User: What is the starting design, and how does it sit on its target?

The target, a RusA family endodeoxyribonuclease from Campylobacter: MKLVYVLRLENLTYNPVPYKRTTQRQKWVDKGYKKYLAFKELLRWQFKAQNKAEPRLSGRYHVSIVATYKDKTHGDTDNIAKGVNDALFSDDKLVSGDYDFRYGKFGGLEVKIYKVE

The starting antibody Fv: VH: EVQLQESGPSLVKPSQTLSLTCSVTGDSVSKGSWSWIRKFPGNKLEYMGYIFSGGITLYHPSLKSRISITRDTSKNQHYLQLSSVTTEDTATYYCANNRAKYWGEGTLVTVSA VL: DIVLTQSPATLSVTPGDSVSLSCRASQSIGEYLHWYQQKSHESPRLLIKYADQRMSGIPSRFSGSGSGTDFTLSINSVETEDFGMYFCQQNYSIPRTFGGGTKLEIK

This is the structural model for those sequences.
């Protein structure tokens, strides 16, 4: 497989935001869902800016993710990868991935996207 | 806690196929990433290859023509096959998970006539 | 492939000594360096991930530092249980690669 895109978010004043699902009723008041939507739009905008490509990838990919947390106030969830896939891919059924995390001075996210041949 | 255990033959003849099994408890092989790593005499460690979620594999370029990593999610196992072995494939073979956080106990495989 | 060069190859010390083990990468890998310990007849154990982040259960006498190309594992007041092999491993690019190791042995 071949590395085709790299997305880097650096110097965030907050921790990377995991995927969150909500209901129609709760979308008006769910601060967690609104935070996720804002983060999703940041991912999509930065992907387009950094890769000159539409964040609607389709096909077989492998997505390697390292999240940087600025502090331990984050939830310990595997939903970071789901959020990245939700933001960048039109169909995530053909997407595999690996995920790890670390700590640093600022929040951040590194996403390496490999095209599977 | 994740536990990994290698099993398979300890002696293989040159030109044969080396086949090893990694049995996993405490996590599902259908998720995350799973790898094979070997340690040669002289303490050199080498990543051999990976199987990732979704079944995608990636192999070390030097092994690409001879290696196969597969899995059986119903048995919670993943497998290494290395064809056309030579004495230079003599090593301790480890299976490992998610960027090698947890390792199996290792199994010494000797390739000898 | 990213080459990791560890030095010294062997480090002979007396229990209670403090030591530093070096790992140098052939290109910048940021902080994407892990340290493993392997004692005789055991599997490697992850000590430190991402240059300086000690894993749970690892004694505080172990610490890591560095970024870019130069990394150090420090052991403050070596204990008899610490003798064995130490490997660095880069997690920056695929294929992931290991250094050649440093043997920590009793003087």
């Amino acid at each position: 497989m071949k590395l085709v895109y790299v997305l880097r978010l650096e110097n965030l004043t907050y921790n990377p935001v995991p995927y969150k699902r909500t209901t129609q009723r709760q979308k008006w008041v769910d601060k967690g869902y609104k935070k996720y939507l804002a983060f999703k739009e940041l991912l999509r905008w930065q992907f387009k800016a950094q890769n000159k490509a539409e964040p609607r990838l389709s096909g077989r990919y492998h997505v390697s993710i390292v999240a940087t947390y600025k502090d331990k106030t984050h939830g310990d969830t595997d939903n970071i990868a789901k959020g990245v896939n939700d933001a960048l891919f039109s169909d995530d059924k053909l997407v595999s991935g690996d995920y790890d995390f670390r700590y640093g001075k600022f929040g951040g996210l590194e996403v390496k996207i490999y095209k599977v041949e | 806690e994740v536990q990994l255990q290698e099993s398979g033959p300890s002696l293989v003849k040159p030109s044969q196929t080396l086949s090893l099994t990694c049995s996993v408890t405490g996590d599902s092989v259908s998720k995350g990433s799973w790898s094979w790593i070997r340690k040669f005499p002289g303490n050199k460690l080498e990543y051999m290859g990976y199987i990732f979620s979704g079944g995608i594999t990636l192999y070390h370029p030097s092994l690409k023509s001879r290696i196969s990593i597969t899995r059986d999610t119903s048995k919670n196992q993943h497998y290494l096959q290395l064809s056309s072995v030579t004495t230079e494939d003599t090593a301790t073979y480890y299976c490992a998970n998610n960027r090698a956080k947890y390792w199996g106990e290792g199994t010494l495989v000797t390739v000898s006539a | 492939d990213i080459v990791l060069t560890q030095s010294p190859a062997t480090l002979s010390v007396t229990p209670g000594d403090s030591v530093s083990l070096s790992c140098r990468a052939s290109q910048s890998i940021g902080e994407y360096l892990h340290w493993y310990q392997q004692k005789s007849h055991e599997s490697p154990r992850l000590l430190i991930k991402y240059a300086d982040q000690r894993m749970s259960g690892i004694p505080s006498r172990f610490s890591g530092s560095g970024s870019g190309t130069d990394f150090t594992l420090s052991i403050n007041s070596v204990e008899t249980e610490d003798f064995g092999m130490y490997f660095c491993q880069q997690n920056y690019s695929i294929p992931r690669t290991f250094g050649g190791g440093t043997k920590l042995e009793i003087k």

Reply: All structures and binding effects here are model predictions, with no experiment behind them. H: and L: mark the antibody's heavy and light chains, each numbered sequentially; unprefixed residues are the target's.

The Fv lies across several target strands. H:Arg99 and L:Arg96 form salt bridges with Asp98, L:Lys49 with Asp100, and L:Glu31 with Arg102. L:Tyr32 and L:Tyr50 rest on Val66, while CDR-H2 reaches Met1, Ser96 and Val116. This design is the first reference, and any candidate that improves on the reference replaces it.

User: Is L:Y32I enhancing, neutral or detrimental for affinity?

Reply: Strongly detrimental, the model predicts. L:Tyr32 packs against Val66 and Glu110 and hydrogen-bonds to the latter. With isoleucine, no reliable pose emerges, perhaps because it offers neither a broad ring nor a hydrogen-bond donor.

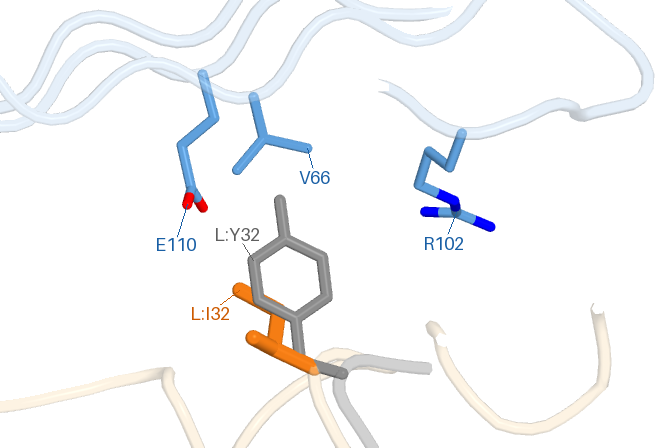
L:Y32I near Val66, Arg102 and Glu110, with the old side chain gray, the new one orange and target residues blue. Throughout, dashed lines are the polar contacts of just the one model drawn; some don't hold up in repeat predictions, and the text doesn't count them.

User: Is L:Q53N likely to make the binder stickier?

Reply: Yes, likely stickier, and this candidate becomes the reference. Like glutamine, asparagine lies against Arg102 and Tyr103 and hydrogen-bonds to the Tyr103 backbone. The unchanged contacts don't explain the gain, though a shorter amide may sacrifice less flexibility on binding.

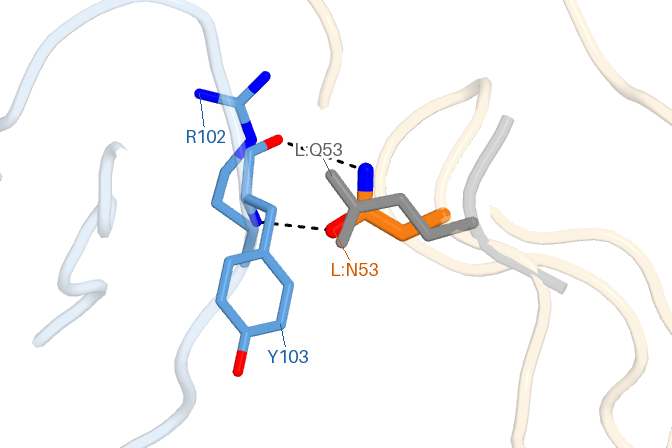
L:Q53N beside Arg102 and Tyr103.

User: How would L:K49Y + L:N53Y change engagement with the target?

Reply: It is predicted to weaken engagement sharply. L:Lys49, a framework residue, pairs with Asp100 and bonds to the Phe101 backbone, while L:Asn53 holds the Tyr103 backbone. The double tyrosine has no dependable pose. Lost charge or added bulk could be responsible.

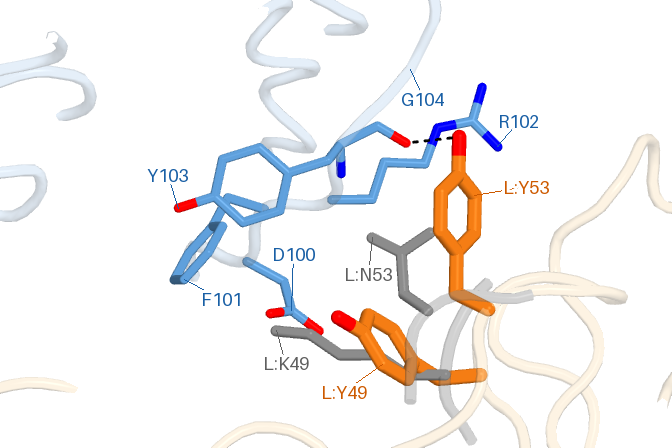
L:K49Y + L:N53Y along the stretch from Asp100 to Gly104.

User: Could L:K49Y + L:Y50N weaken the interaction?

Reply: Yes, it likely weakens it greatly. Besides the lysine's salt bridge, this removes L:Tyr50, which covers Val66, Asp100 and Arg102 and hydrogen-bonds to Asp100. The model cannot place the candidate confidently, plausibly because Asp100 loses both partners.

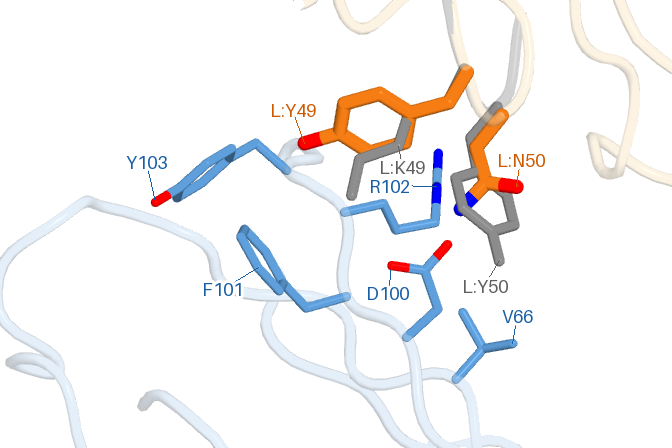
L:K49Y + L:Y50N laid onto the reference pose, near Val66, Asp100 and Arg102.

User: How would you classify L:N53I?

Reply: As highly detrimental to predicted affinity. Isoleucine is close to asparagine in size, but its side chain cannot hydrogen-bond to the Tyr103 backbone, and the pose becomes uncertain. That suggests this spot needs a polar group.

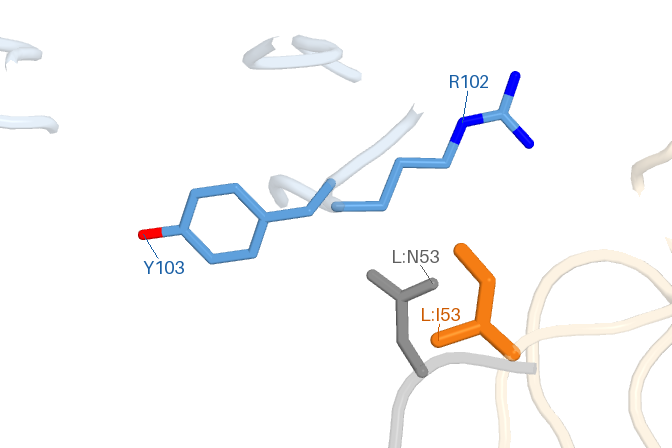
L:N53I next to Arg102 and Tyr103.

User: Would H:S33Q + L:Y92D make it stickier?

Reply: No, likely about unchanged, so neither mutation is kept. H:Gln33 packs against Asp98, which serine only grazes. L:Asp92 retains the backbone hydrogen bond to Lys112 and adds a salt bridge with it, but sits near the like-charged Glu110. Attraction and repulsion may cancel.

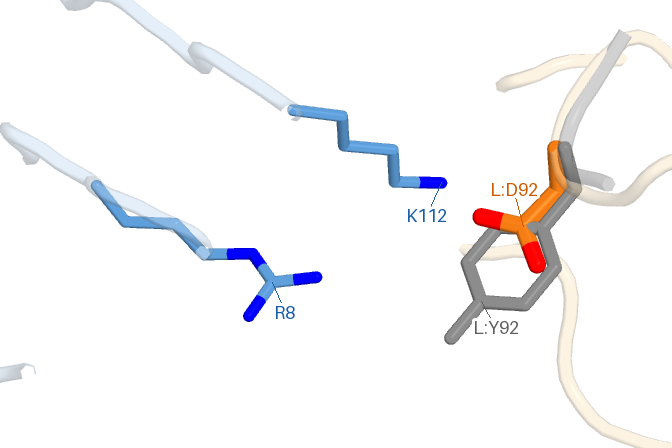
L:Y92D with Arg8 and Lys112.

User: What does L:N53Y alone do to engagement?

Reply: It should weaken it substantially. Tyrosine still touches Tyr103 but loses the backbone hydrogen bond and the contact with Arg102. This mutation is damaging enough by itself that its earlier pairing says little about L:K49Y.

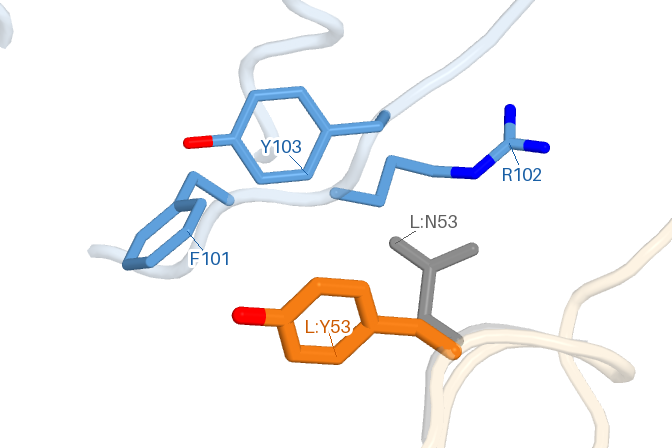
L:N53Y near Phe101, Arg102 and Tyr103.

User: Might H:S33K + L:R96F weaken the interaction?

Reply: Yes, it likely does. Phenylalanine gives up the salt bridge from L:Arg96 to Asp98, and neither new residue makes a lasting target contact. H:Ile56 also slips off Arg60 and Ser96. The missing bridge is a plausible cause, but the two mutations can't be separated.

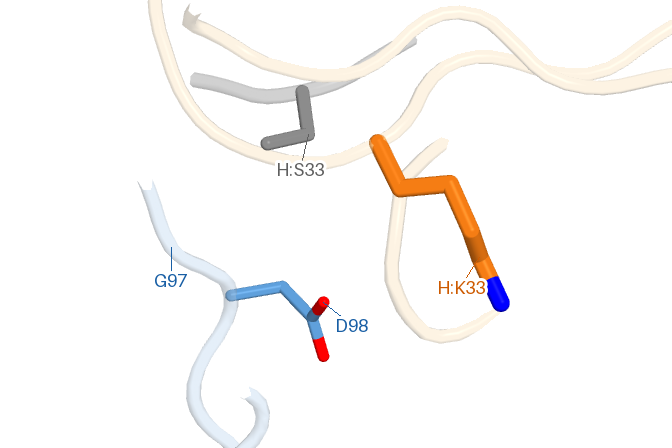
H:S33K near Gly97 and Asp98.

User: Does L:Y50R count as enhancing, neutral or detrimental?

Reply: Severely detrimental in the prediction, with no trustworthy pose. Arginine could in principle pair with Asp100, but it removes the ring covering Val66 and brings positive charge toward Arg102. Tyrosine seems better suited to this mixed greasy and charged surface.

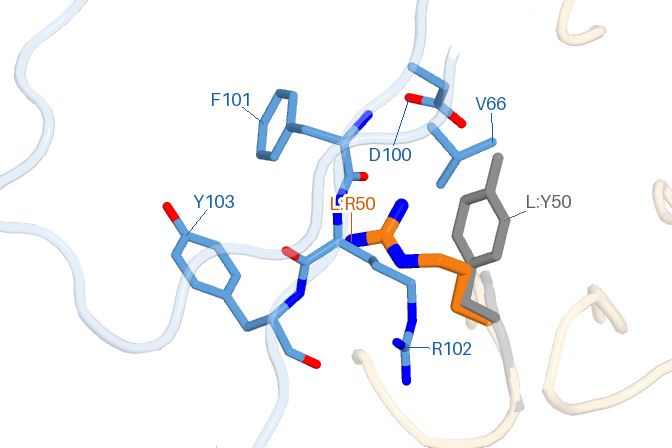
L:Y50R laid onto the reference pose, among Val66, Asp100 and Arg102.

User: Is the binder likely to be stickier with H:S53K + L:Y32F?

Reply: No, likely less sticky. H:Ser53 hydrogen-bonds to the Gly97 backbone, whereas lysine merely brushes Ser96. L:Phe32 preserves the packing on Val66 and Glu110 but lacks the hydroxyl that bonds to Glu110. Either lost bond could contribute.

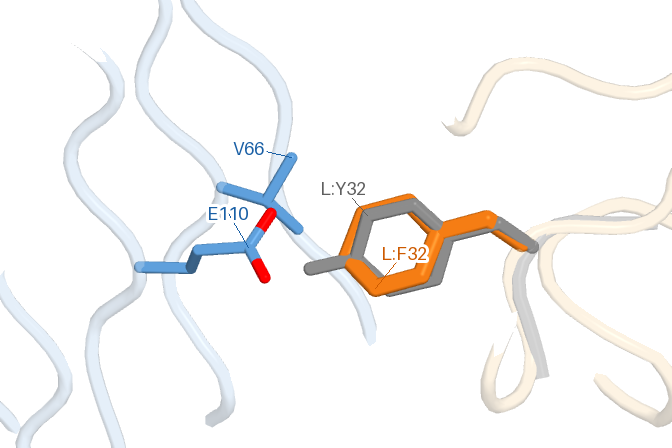
L:Y32F against Val66 and Glu110.

User: How would engagement change with H:I56V + L:I94L?

Reply: It is expected to strengthen, making this the new reference. The smaller H:Val56 stays on Val116 but leaves Arg60 and Ser96, while L:Leu94 packs on Tyr114 as isoleucine does. Elsewhere, H:Asn98 gains a hydrogen bond to Asp98, and L:Glu31 packs against Arg102. A subtle resettling may explain the gain, which can't be assigned to either mutation.

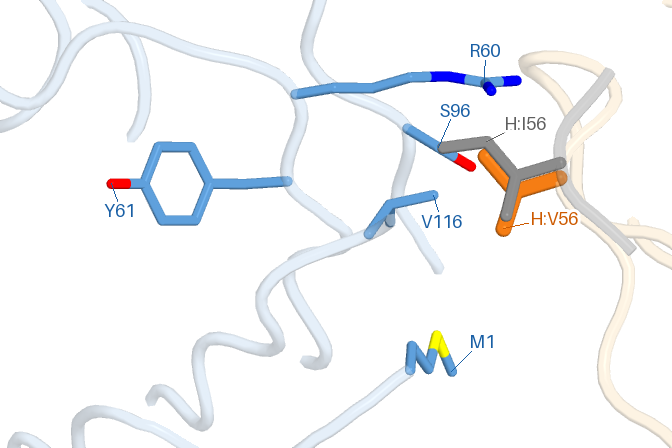
H:I56V near Arg60, Ser96 and Val116.

User: Could L:Y92E weaken binding?

Reply: Unlikely; it should stay similar, and the reference stands. Glutamate keeps the backbone bond to Lys112 and forms salt bridges with Arg8 and Lys112. Like aspartate, however, it lies near Glu110, and that repulsion, along with the cost of shedding water, may offset the bridges.

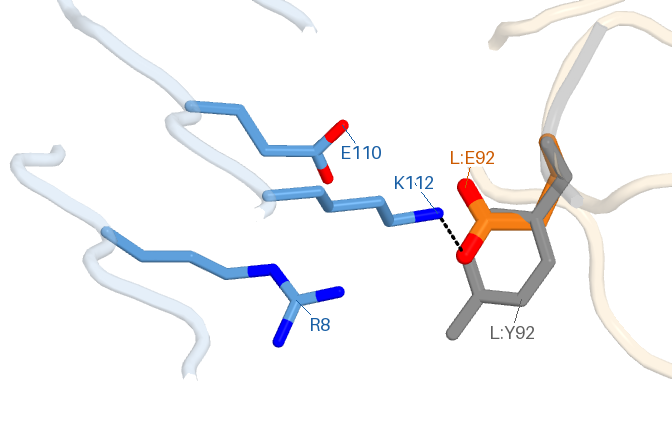
L:Y92E among Arg8, Glu110 and Lys112.

User: How would you class the effect of L:K49N + L:N53W?

Reply: Markedly detrimental, as modelled. L:Asn49 hardly reaches Asp100, losing the salt bridge and the bond to the Phe101 backbone. L:Trp53 leans on Tyr103 without bonding to its backbone, much like tyrosine. H:Arg99 also loses its hydrogen bond to Ser64. Contacts gained by L:Tyr92 with Lys112 and L:Arg96 with Asp98 apparently cannot compensate.

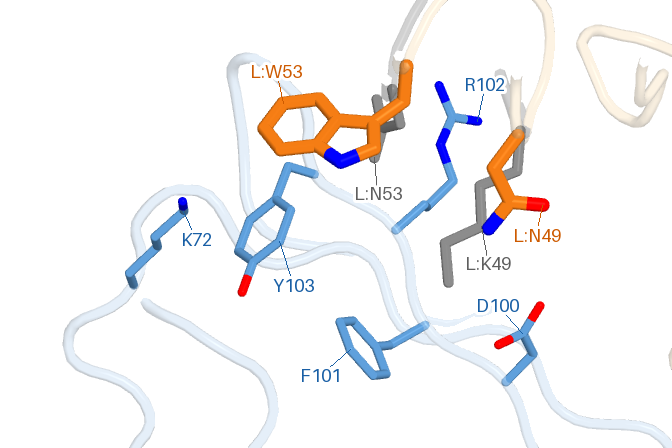
L:K49N + L:N53W near Asp100, Phe101, Arg102 and Tyr103.

User: Should H:G54K + L:G30R make the binder stickier?

Reply: Yes, likely stickier, and both mutations enter the reference. The glycines make little or no target contact. H:Lys54 packs on Ser96 and hydrogen-bonds to the backbones of Lys93 and Val95. L:Arg30 forms a salt bridge with Glu10 and lies against Arg8 despite their like charges. Both long side chains extend the interface, so either or both may help.

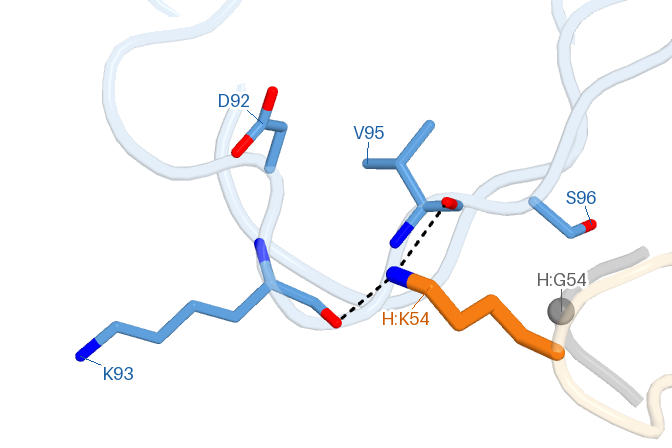
H:G54K with Asp92, Lys93, Val95 and Ser96.

User: What would L:M55L + L:N91S do to engagement?

Reply: The model leaves it essentially unchanged, and neither mutation is carried forward. Neither position steadily touches the target before or after, which probably explains the result. H:Asn98 loses its packing on Asp98 at no evident cost.

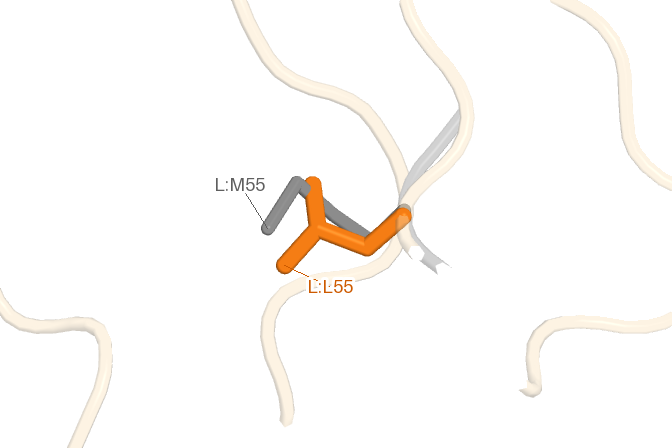
L:M55L, with no target residue close enough to be drawn.

User: Could H:N98Y + L:Y32W weaken the interaction?

Reply: Unlikely; it should stay similar, so the reference is retained. H:Tyr98 packs on Asp98 but drops asparagine's hydrogen bond. L:Trp32 preserves tyrosine's packing and its bond to Glu110, and also reaches Arg102. A ring with a donor seems acceptable there, although opposing effects could be hidden in the pair.

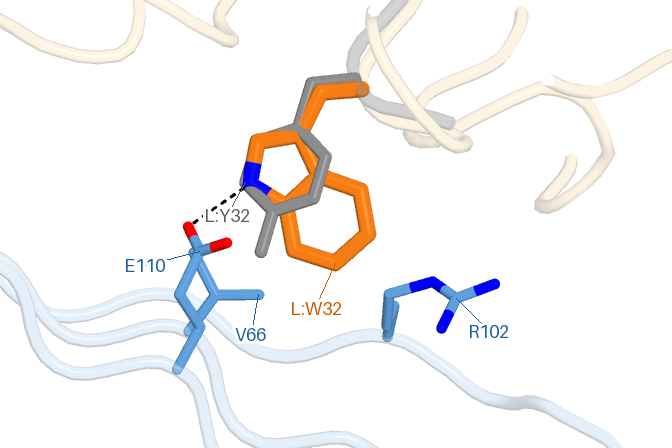
L:Y32W with Val66, Arg102 and Glu110.

User: Which design is best overall?

Reply: The one carrying H:G54K + H:I56V + L:G30R + L:Q53N + L:I94L. It is predicted to bind far better than the start, with a confidently modelled interface.

Its sequence: VH: EVQLQESGPSLVKPSQTLSLTCSVTGDSVSKGSWSWIRKFPGNKLEYMGYIFSKGVTLYHPSLKSRISITRDTSKNQHYLQLSSVTTEDTATYYCANNRAKYWGEGTLVTVSA VL: DIVLTQSPATLSVTPGDSVSLSCRASQSIREYLHWYQQKSHESPRLLIKYADNRMSGIPSRFSGSGSGTDFTLSINSVETEDFGMYFCQQNYSLPRTFGGGTKLEIK

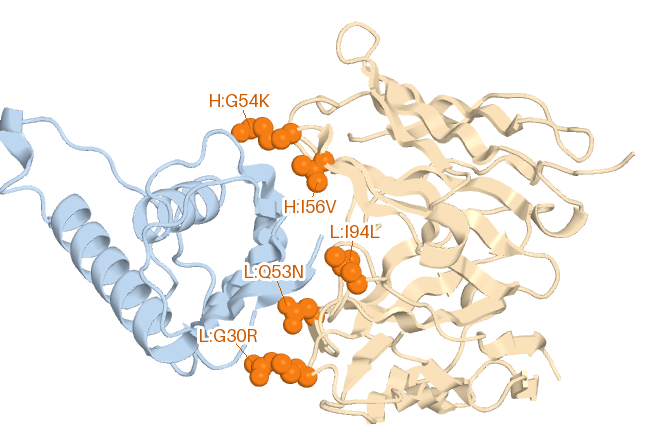
The final complex, with the target pale blue, the binder pale orange and side chains that differ from the start as orange spheres.

User: What does this target want from a binder?

Reply: The predictions favor close polar and aromatic matching along the strand from Asp98 to Tyr103. L:53 needs a small amide for the Tyr103 backbone, with asparagine preferred to glutamine. L:50 favors tyrosine over Val66 and Asp100, and L:32 a ring that can donate a hydrogen bond to Glu110. Positive charges facing Asp100 and Asp98 look worth keeping, as does H:Ser53 beside Gly97, though L:Lys49, L:Arg96 and H:Ser53 change only in pairs and H:Arg99 is never varied.

At the edges, the model favors H:Lys54 with L:Arg30, reaching backbone groups and Glu10, and the aliphatic H:Val56 with L:Leu94, resting on Val116 and Tyr114. Acidic residues at L:92 bring no clear gain. Avoid isoleucine or large rings at L:53, arginine at L:50, isoleucine at L:32, and combinations that strip Asp98 or Asp100 of their partners.